Sequence variants of a minibinder against a bacterial cupin

The target is a bacterial cupin, with this sequence: MTSMSRALTGEHLAFDLGEQIAELKGDDGYVRSGRVGRTLVKAGSMRITLTVVAEGVEIGTHHATSPMTLQPLEGRLRYRLGEEEFEIARGEVLFFGPGHAQDIRALEDTALLLTISSTEGDA

The starting minibinder had this sequence: QPPKRYQVFQDPNGIVVLIDKNEIIRFFTREEFEKKFGYDPAKIPVGPSSLEIFPNLKFILLREQ

All structures and binding outcomes described here were predicted by computation rather than measured.

The first variant, Glu52→Gln + Ile53→Glu + Phe54→His, was predicted to bind much worse than the starting design. In this binder loop, Glu52 had hydrogen bonded to target Thr65 and Ser66, while Ile53 and Phe54 only grazed the target. The variant could not be placed reliably. Making two hydrophobic residues polar may have unsettled the loop, but the three effects could not be separated.

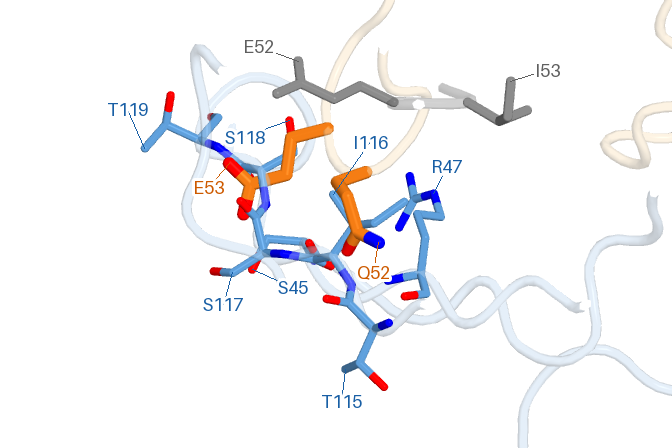
Glu52→Gln + Ile53→Glu overlaid on the earlier pose near target Arg47, Ile116 and Ser118, with old side chains gray, new ones orange and target residues blue. Throughout, dashed lines are the polar contacts of just the one model drawn; a bond that most other predictions lack is treated as absent in the text.

Phe54→Gln alone was also expected to give a much weaker binder. Phe54 had merely brushed target Ser66, and the variant had no dependable bound structure, so contacts did not explain the drop. A nonpolar residue here may have helped the loop hold its shape.

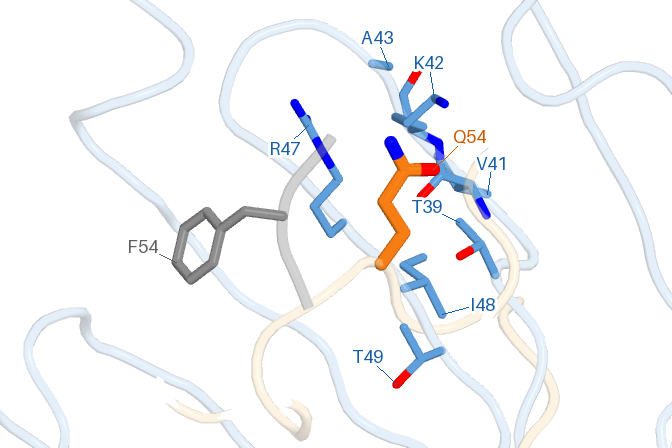
Phe54→Gln overlaid on the earlier pose near target Thr39, Lys42 and Arg47.

With Glu23→Met + Ile25→Val + Asn56→Val, the design was predicted to bind much worse. Glu23 and Ile25, in the binder's third strand, had made backbone hydrogen bonds with target Thr39 and Gly37, whereas loop residue Asn56 hardly reached the target. No convincing complex emerged. Methionine cannot reproduce Glu23's salt bridge to target Lys42, and valine offers less packing surface, so either might have contributed.

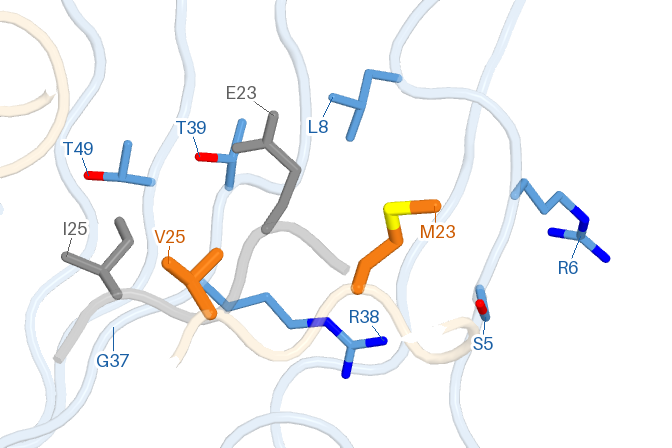
Glu23→Met + Ile25→Val beside target Leu8, Gly37, Arg38 and Thr39.

Lys21→Glu was predicted to bind much better, and it became the parent sequence on which further mutations were made. Neither residue at this loop position made a lasting target contact, leaving no direct explanation. One possibility is that the charge reversal suited a target surface rich in arginine.

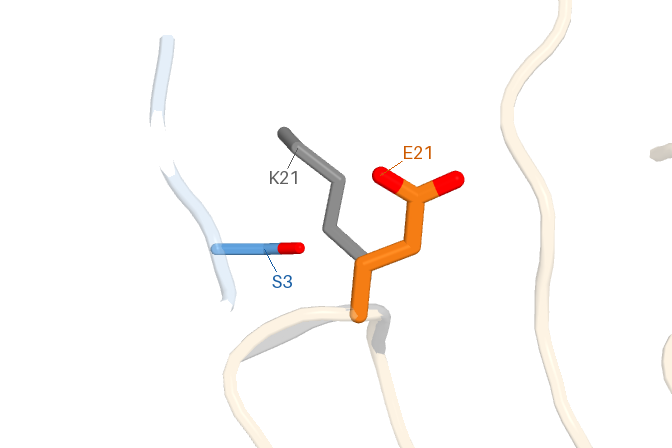
Lys21→Glu with target Ser3.

Phe28→Tyr left predicted binding about the same and was not kept. Both rings lay against target Arg32 from the binder's third strand. An aromatic face suits arginine's flat charged group, and the added hydroxyl seemed to offer little more.

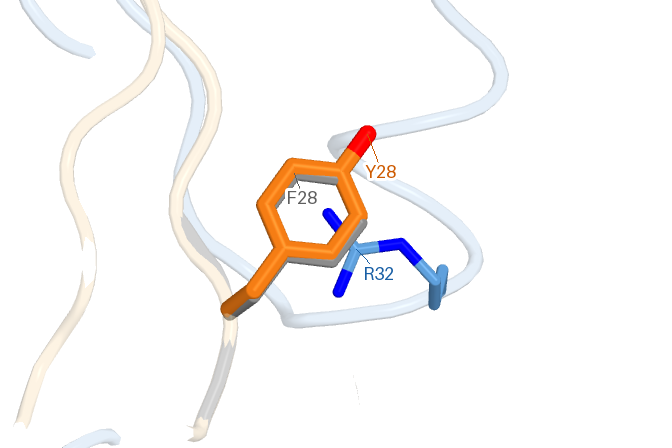
Phe28→Tyr beside target Arg32.

The Ile25→Val + Ser49→Asp variant was expected to be a weaker binder than the parent sequence. Val25 preserved the backbone bond to target Gly37 but no longer reached target Arg38 or Thr49. In the loop, Asp49 gave up serine's hydrogen bond to target His62, and binder Glu52 traded its bond to target Ser66 for contact with target Met68. Either mutation could have been responsible.

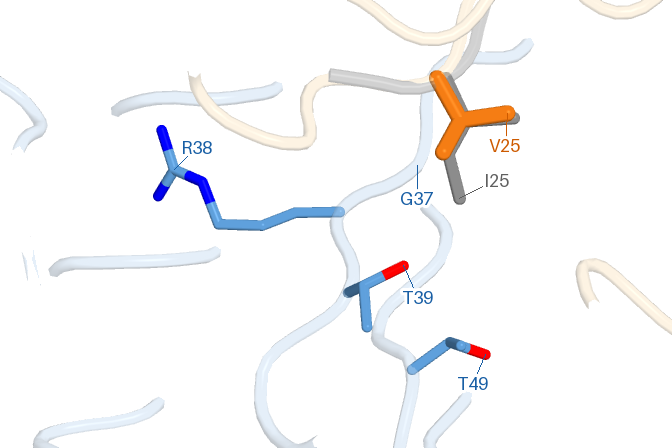
Ile25→Val with target Gly37, Arg38 and Thr49.

Asn13→Gln + Phe27→Glu + Pro55→Gln was predicted to bind worse. Position 13 stayed peripheral. On the third strand, Glu27 formed a salt bridge with target Arg35 but lost the ring's contact with target Val36, while loop residue Gln55 bonded to the backbone of target Gly44. These new polar contacts apparently did not offset the lost packing and the hydrogen bonds that disappeared at binder Ser49 and Ser50.

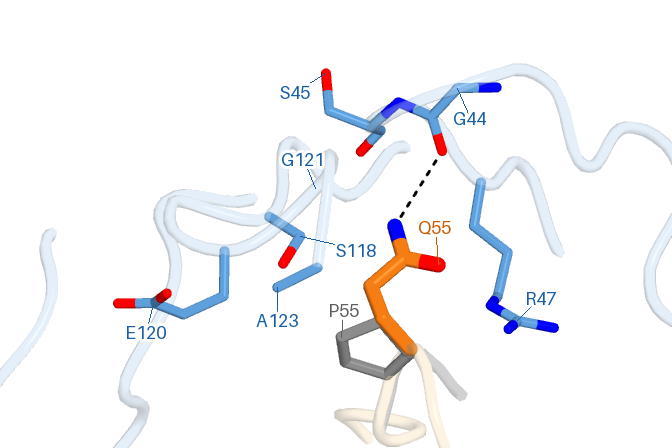
Pro55→Gln near target Gly44, Arg47 and Ser118.

A weaker binder was expected from Ile25→Asn + Leu51→Ser. Leu51 had reached from its loop into a largely hydrophobic patch formed by target Ile59, His62 and Leu114. Serine left that patch and hydrogen bonded to target Arg35, while Asn25 kept its backbone bond but lost contact with target Arg38 and Thr49. Reduced packing at one or both sites was a plausible cause.

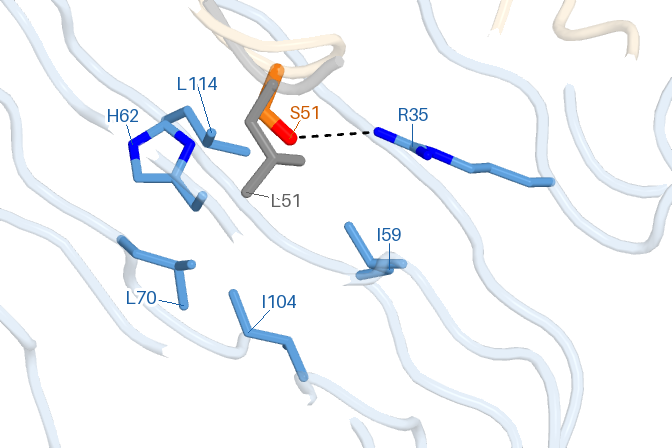
Leu51→Ser among target Arg35, Ile59, His62 and Leu114.

Asn22→Asp was predicted to bind about as well as the parent sequence, which stayed in place. This loop residue went from skimming target Arg6 to having no persistent partner. Elsewhere, binder Pro12 gained contact with target His62 as binder Ser49 and Leu51 loosened their hold on it, with no evident net effect.

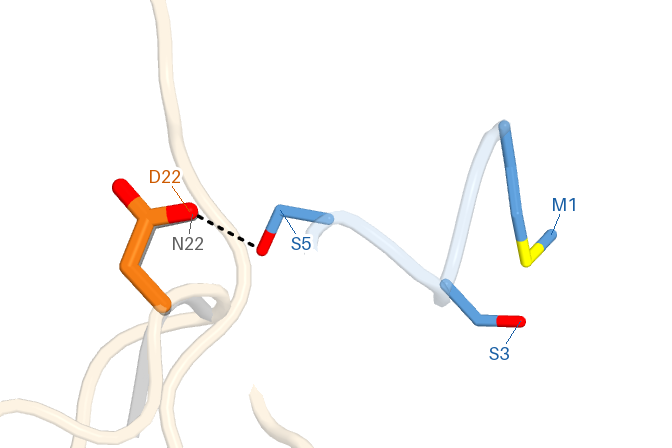
Asn22→Asp near target Met1, Ser3 and Ser5.

Ile25→Leu made no appreciable difference to predicted binding and was set aside. Leucine retained the backbone bond to target Gly37 and the packing against target Arg38. It lost contact with target Thr49, suggesting that this contact was dispensable.

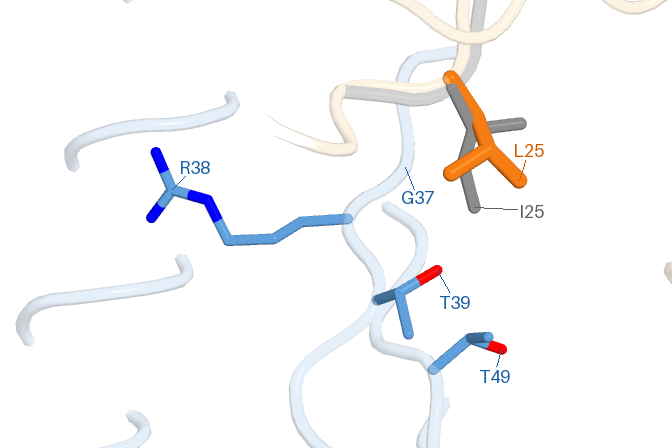
Ile25→Leu beside target Gly37, Arg38 and Thr49.

The pair Phe27→Ile + Pro48→Leu was predicted to bind much worse. Phe27 had rested on target Arg35 and Val36, and loop residue Pro48 on target Thr65. The variant gave no trustworthy binding arrangement. It lacked both a broad aromatic face and a proline that may have stiffened the loop, and either loss could have mattered.

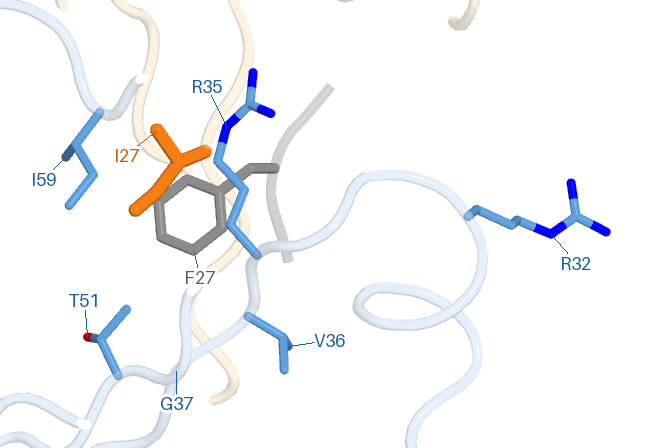
Phe27→Ile with target Arg32, Arg35 and Val36.

Glu32→Asn + Pro55→Ile was expected to be a weaker binder. Glu32, on the binder's helix, had formed a salt bridge with target Arg32, which the shorter, neutral asparagine could not replace. Ile55 only grazed target Ser118, where proline had packed. The missing charge pair offered a reasonable explanation, though it was not tested alone.

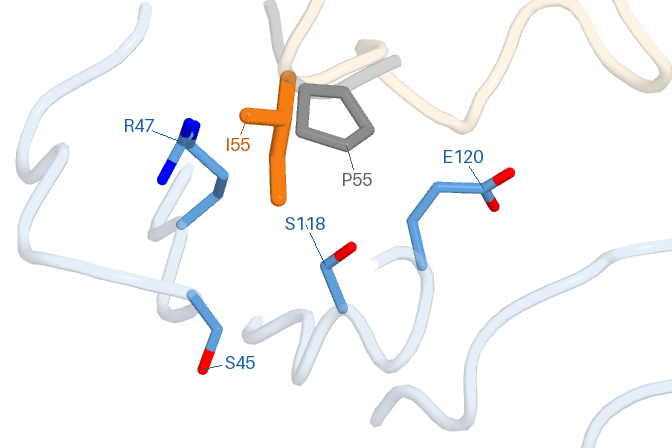
Pro55→Ile near target Arg47, Ser118 and Glu120.

Combining Asn22→Asp + Phe28→Tyr + Phe59→Trp gave a variant predicted to bind better, and all three mutations entered the parent sequence. Asp22 lightly touched target Arg38, Tyr28 stayed against target Arg32, and loop position 59 had no regular target contact before or after. The first two mutations had been neutral individually, pointing to Trp59 or a combined effect, but the contacts did not account for the gain.

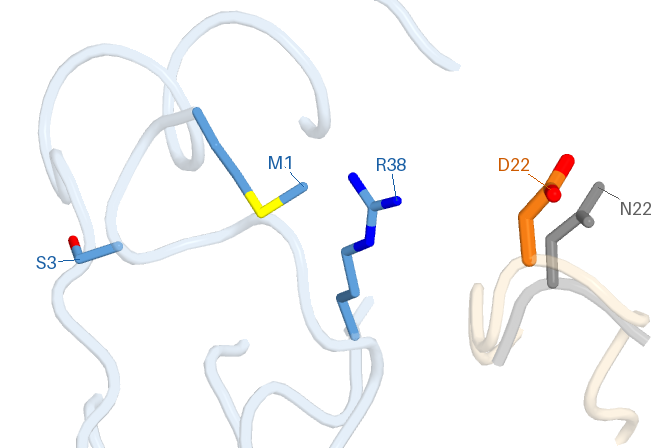
Asn22→Asp with target Met1, Ser3 and Arg38.

Ile25→Thr + Glu52→Val + Phe54→Leu was predicted to bind on a par with this new parent sequence and was not adopted. Thr25 held the backbone bond to target Gly37 but lost contact with target Arg38, and Leu54 stayed off the target. Val52 exchanged a hydrogen bond to target Ser66 for hydrophobic contact with target Met68 and Ile116, which may have balanced the losses.

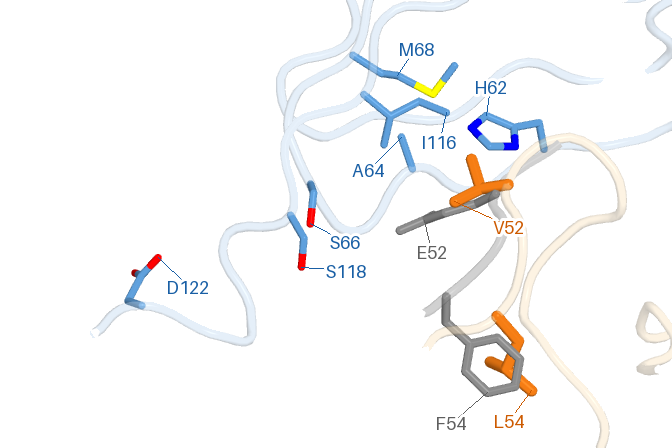
Glu52→Val + Phe54→Leu near target Ser66, Met68 and Ile116.

Phe54→Pro + Leu61→Glu was expected to be a stronger binder, and both mutations were carried forward. Direct contacts explained little: Pro54 just reached target Arg47, and position 61, in the fourth strand, remained out of contact. Proline may have steadied the binding loop, or the extra negative charge may have complemented the target's arginines. Neither mutation was examined separately.

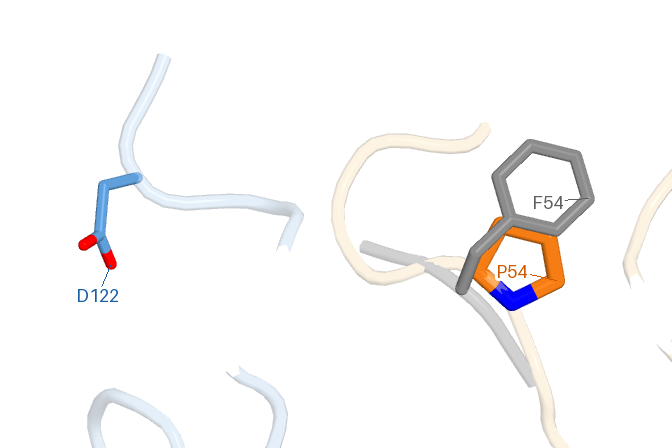
Phe54→Pro with target Asp122.

Three mutations in the third strand, Ile24→Tyr + Arg26→His + Phe27→Pro, were predicted to make the design bind worse. Tyr24 added contacts with target Leu24 and Asp27. However, His26 made a hydrogen bond to target Asp27 in place of a salt bridge, and Pro27 lost the ring's packing against target Val36. Proline also tends to fit poorly in strands, which may have added to the cost.

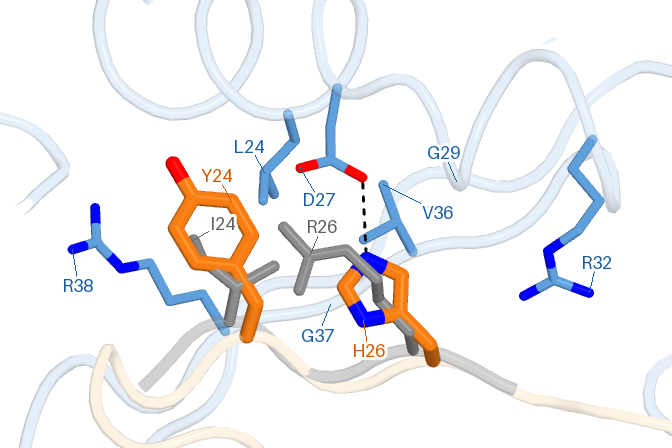
Ile24→Tyr + Arg26→His beside target Leu24, Asp27, Val36 and Arg38.

For Asp22→Asn + Ile24→Asp + Leu51→Pro, the prediction was a much weaker binder. Asn22 gained a backbone hydrogen bond with target Arg6, and Asp24 a salt bridge with target Arg38. Pro51, though, touched only Leu114 of the target patch that leucine had covered, and neighboring binder Ser50 lost its backbone bond to target Arg35. Disruption of this loop may have outweighed the polar gains, although the other two mutations could have shared the blame.

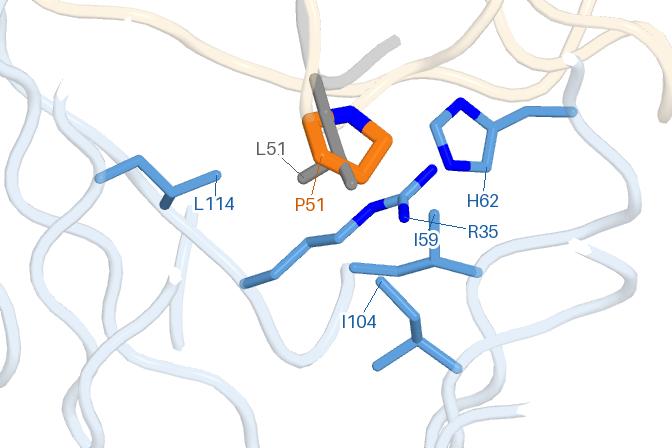
Leu51→Pro among target Arg35, Ile59, His62 and Leu114.

On its own, Phe27→Met was predicted to bind much worse. Methionine still lay against target Arg35 but lost target Val36, and its backbone hydrogen bond moved from target Arg32 to Ser33. Binder Tyr28 and Glu32 both let go of target Arg32, and binder Lys36 came close to that like charge. The flat, rigid ring therefore seemed to position this whole part of the interface in a way that a flexible chain could not.

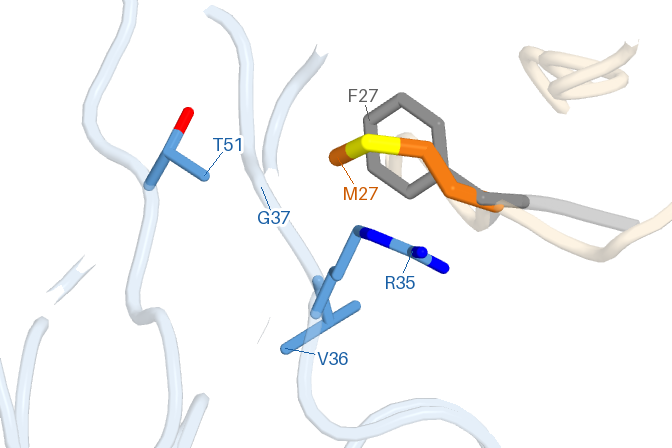
Phe27→Met beside target Arg35, Val36 and Gly37.

Leu51→Gln + Asn56→Glu was expected to bind about as well as the parent sequence and was not retained. Gln51 lost contact with target His62 but still lay against target Ile59 and Leu114, while Glu56 had no stable partner. Glutamine may have been long enough to cover much of the patch despite its polar tip, unlike serine or proline.

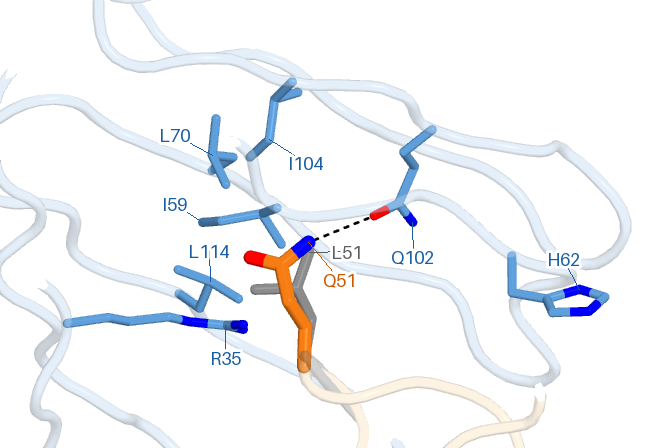
Leu51→Gln among target Ile59, His62 and Leu114.

The best design overall carried Lys21→Glu + Asn22→Asp + Phe28→Tyr + Phe54→Pro + Phe59→Trp + Leu61→Glu and was predicted to bind much better than the start. Its sequence was: QPPKRYQVFQDPNGIVVLIDEDEIIRFYTREEFEKKFGYDPAKIPVGPSSLEIPPNLKWIELREQ

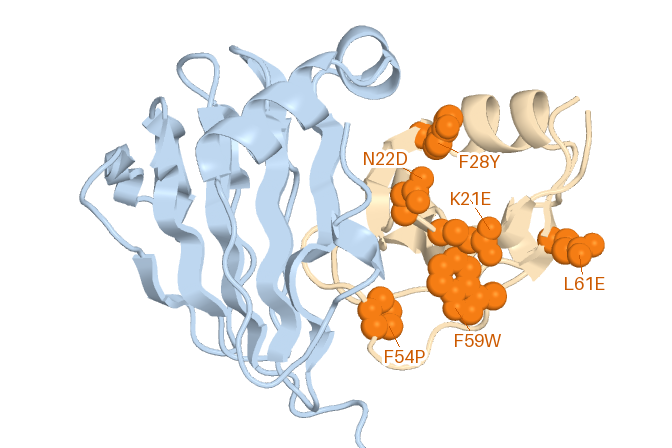
The final complex, with the target pale blue, the binder pale orange and side chains that differ from the start as orange spheres.

Against this cupin, the predictions favored a binder strand whose positions 23 and 25 paired through the backbone with target Thr39 and Gly37. Isoleucine and leucine served equally at 25. The clearest side-chain preference was for Phe27 against target Arg35 and Val36, as every variant that replaced it fared worse. Around it, the best design kept Ile24 against target Arg38, Arg26 opposite target Asp27, and both an aromatic residue at 28 and Glu32 beside target Arg32.

In the binding loop, the predictions favored a side chain at 51 long enough to reach target Ile59 and Leu114, supported by Ser50 bonding to target Arg35. Position 52 appeared to accept either glutamate hydrogen bonding to target Thr65 and Ser66 or valine packing against target Met68 and Ile116. Nonpolar residues did best at 54, and each improvement included a new acidic residue outside the main contacts. The changes to avoid were removing the ring at 27, placing serine or proline at 51, making 54 polar, and giving up established packing to gain a salt bridge.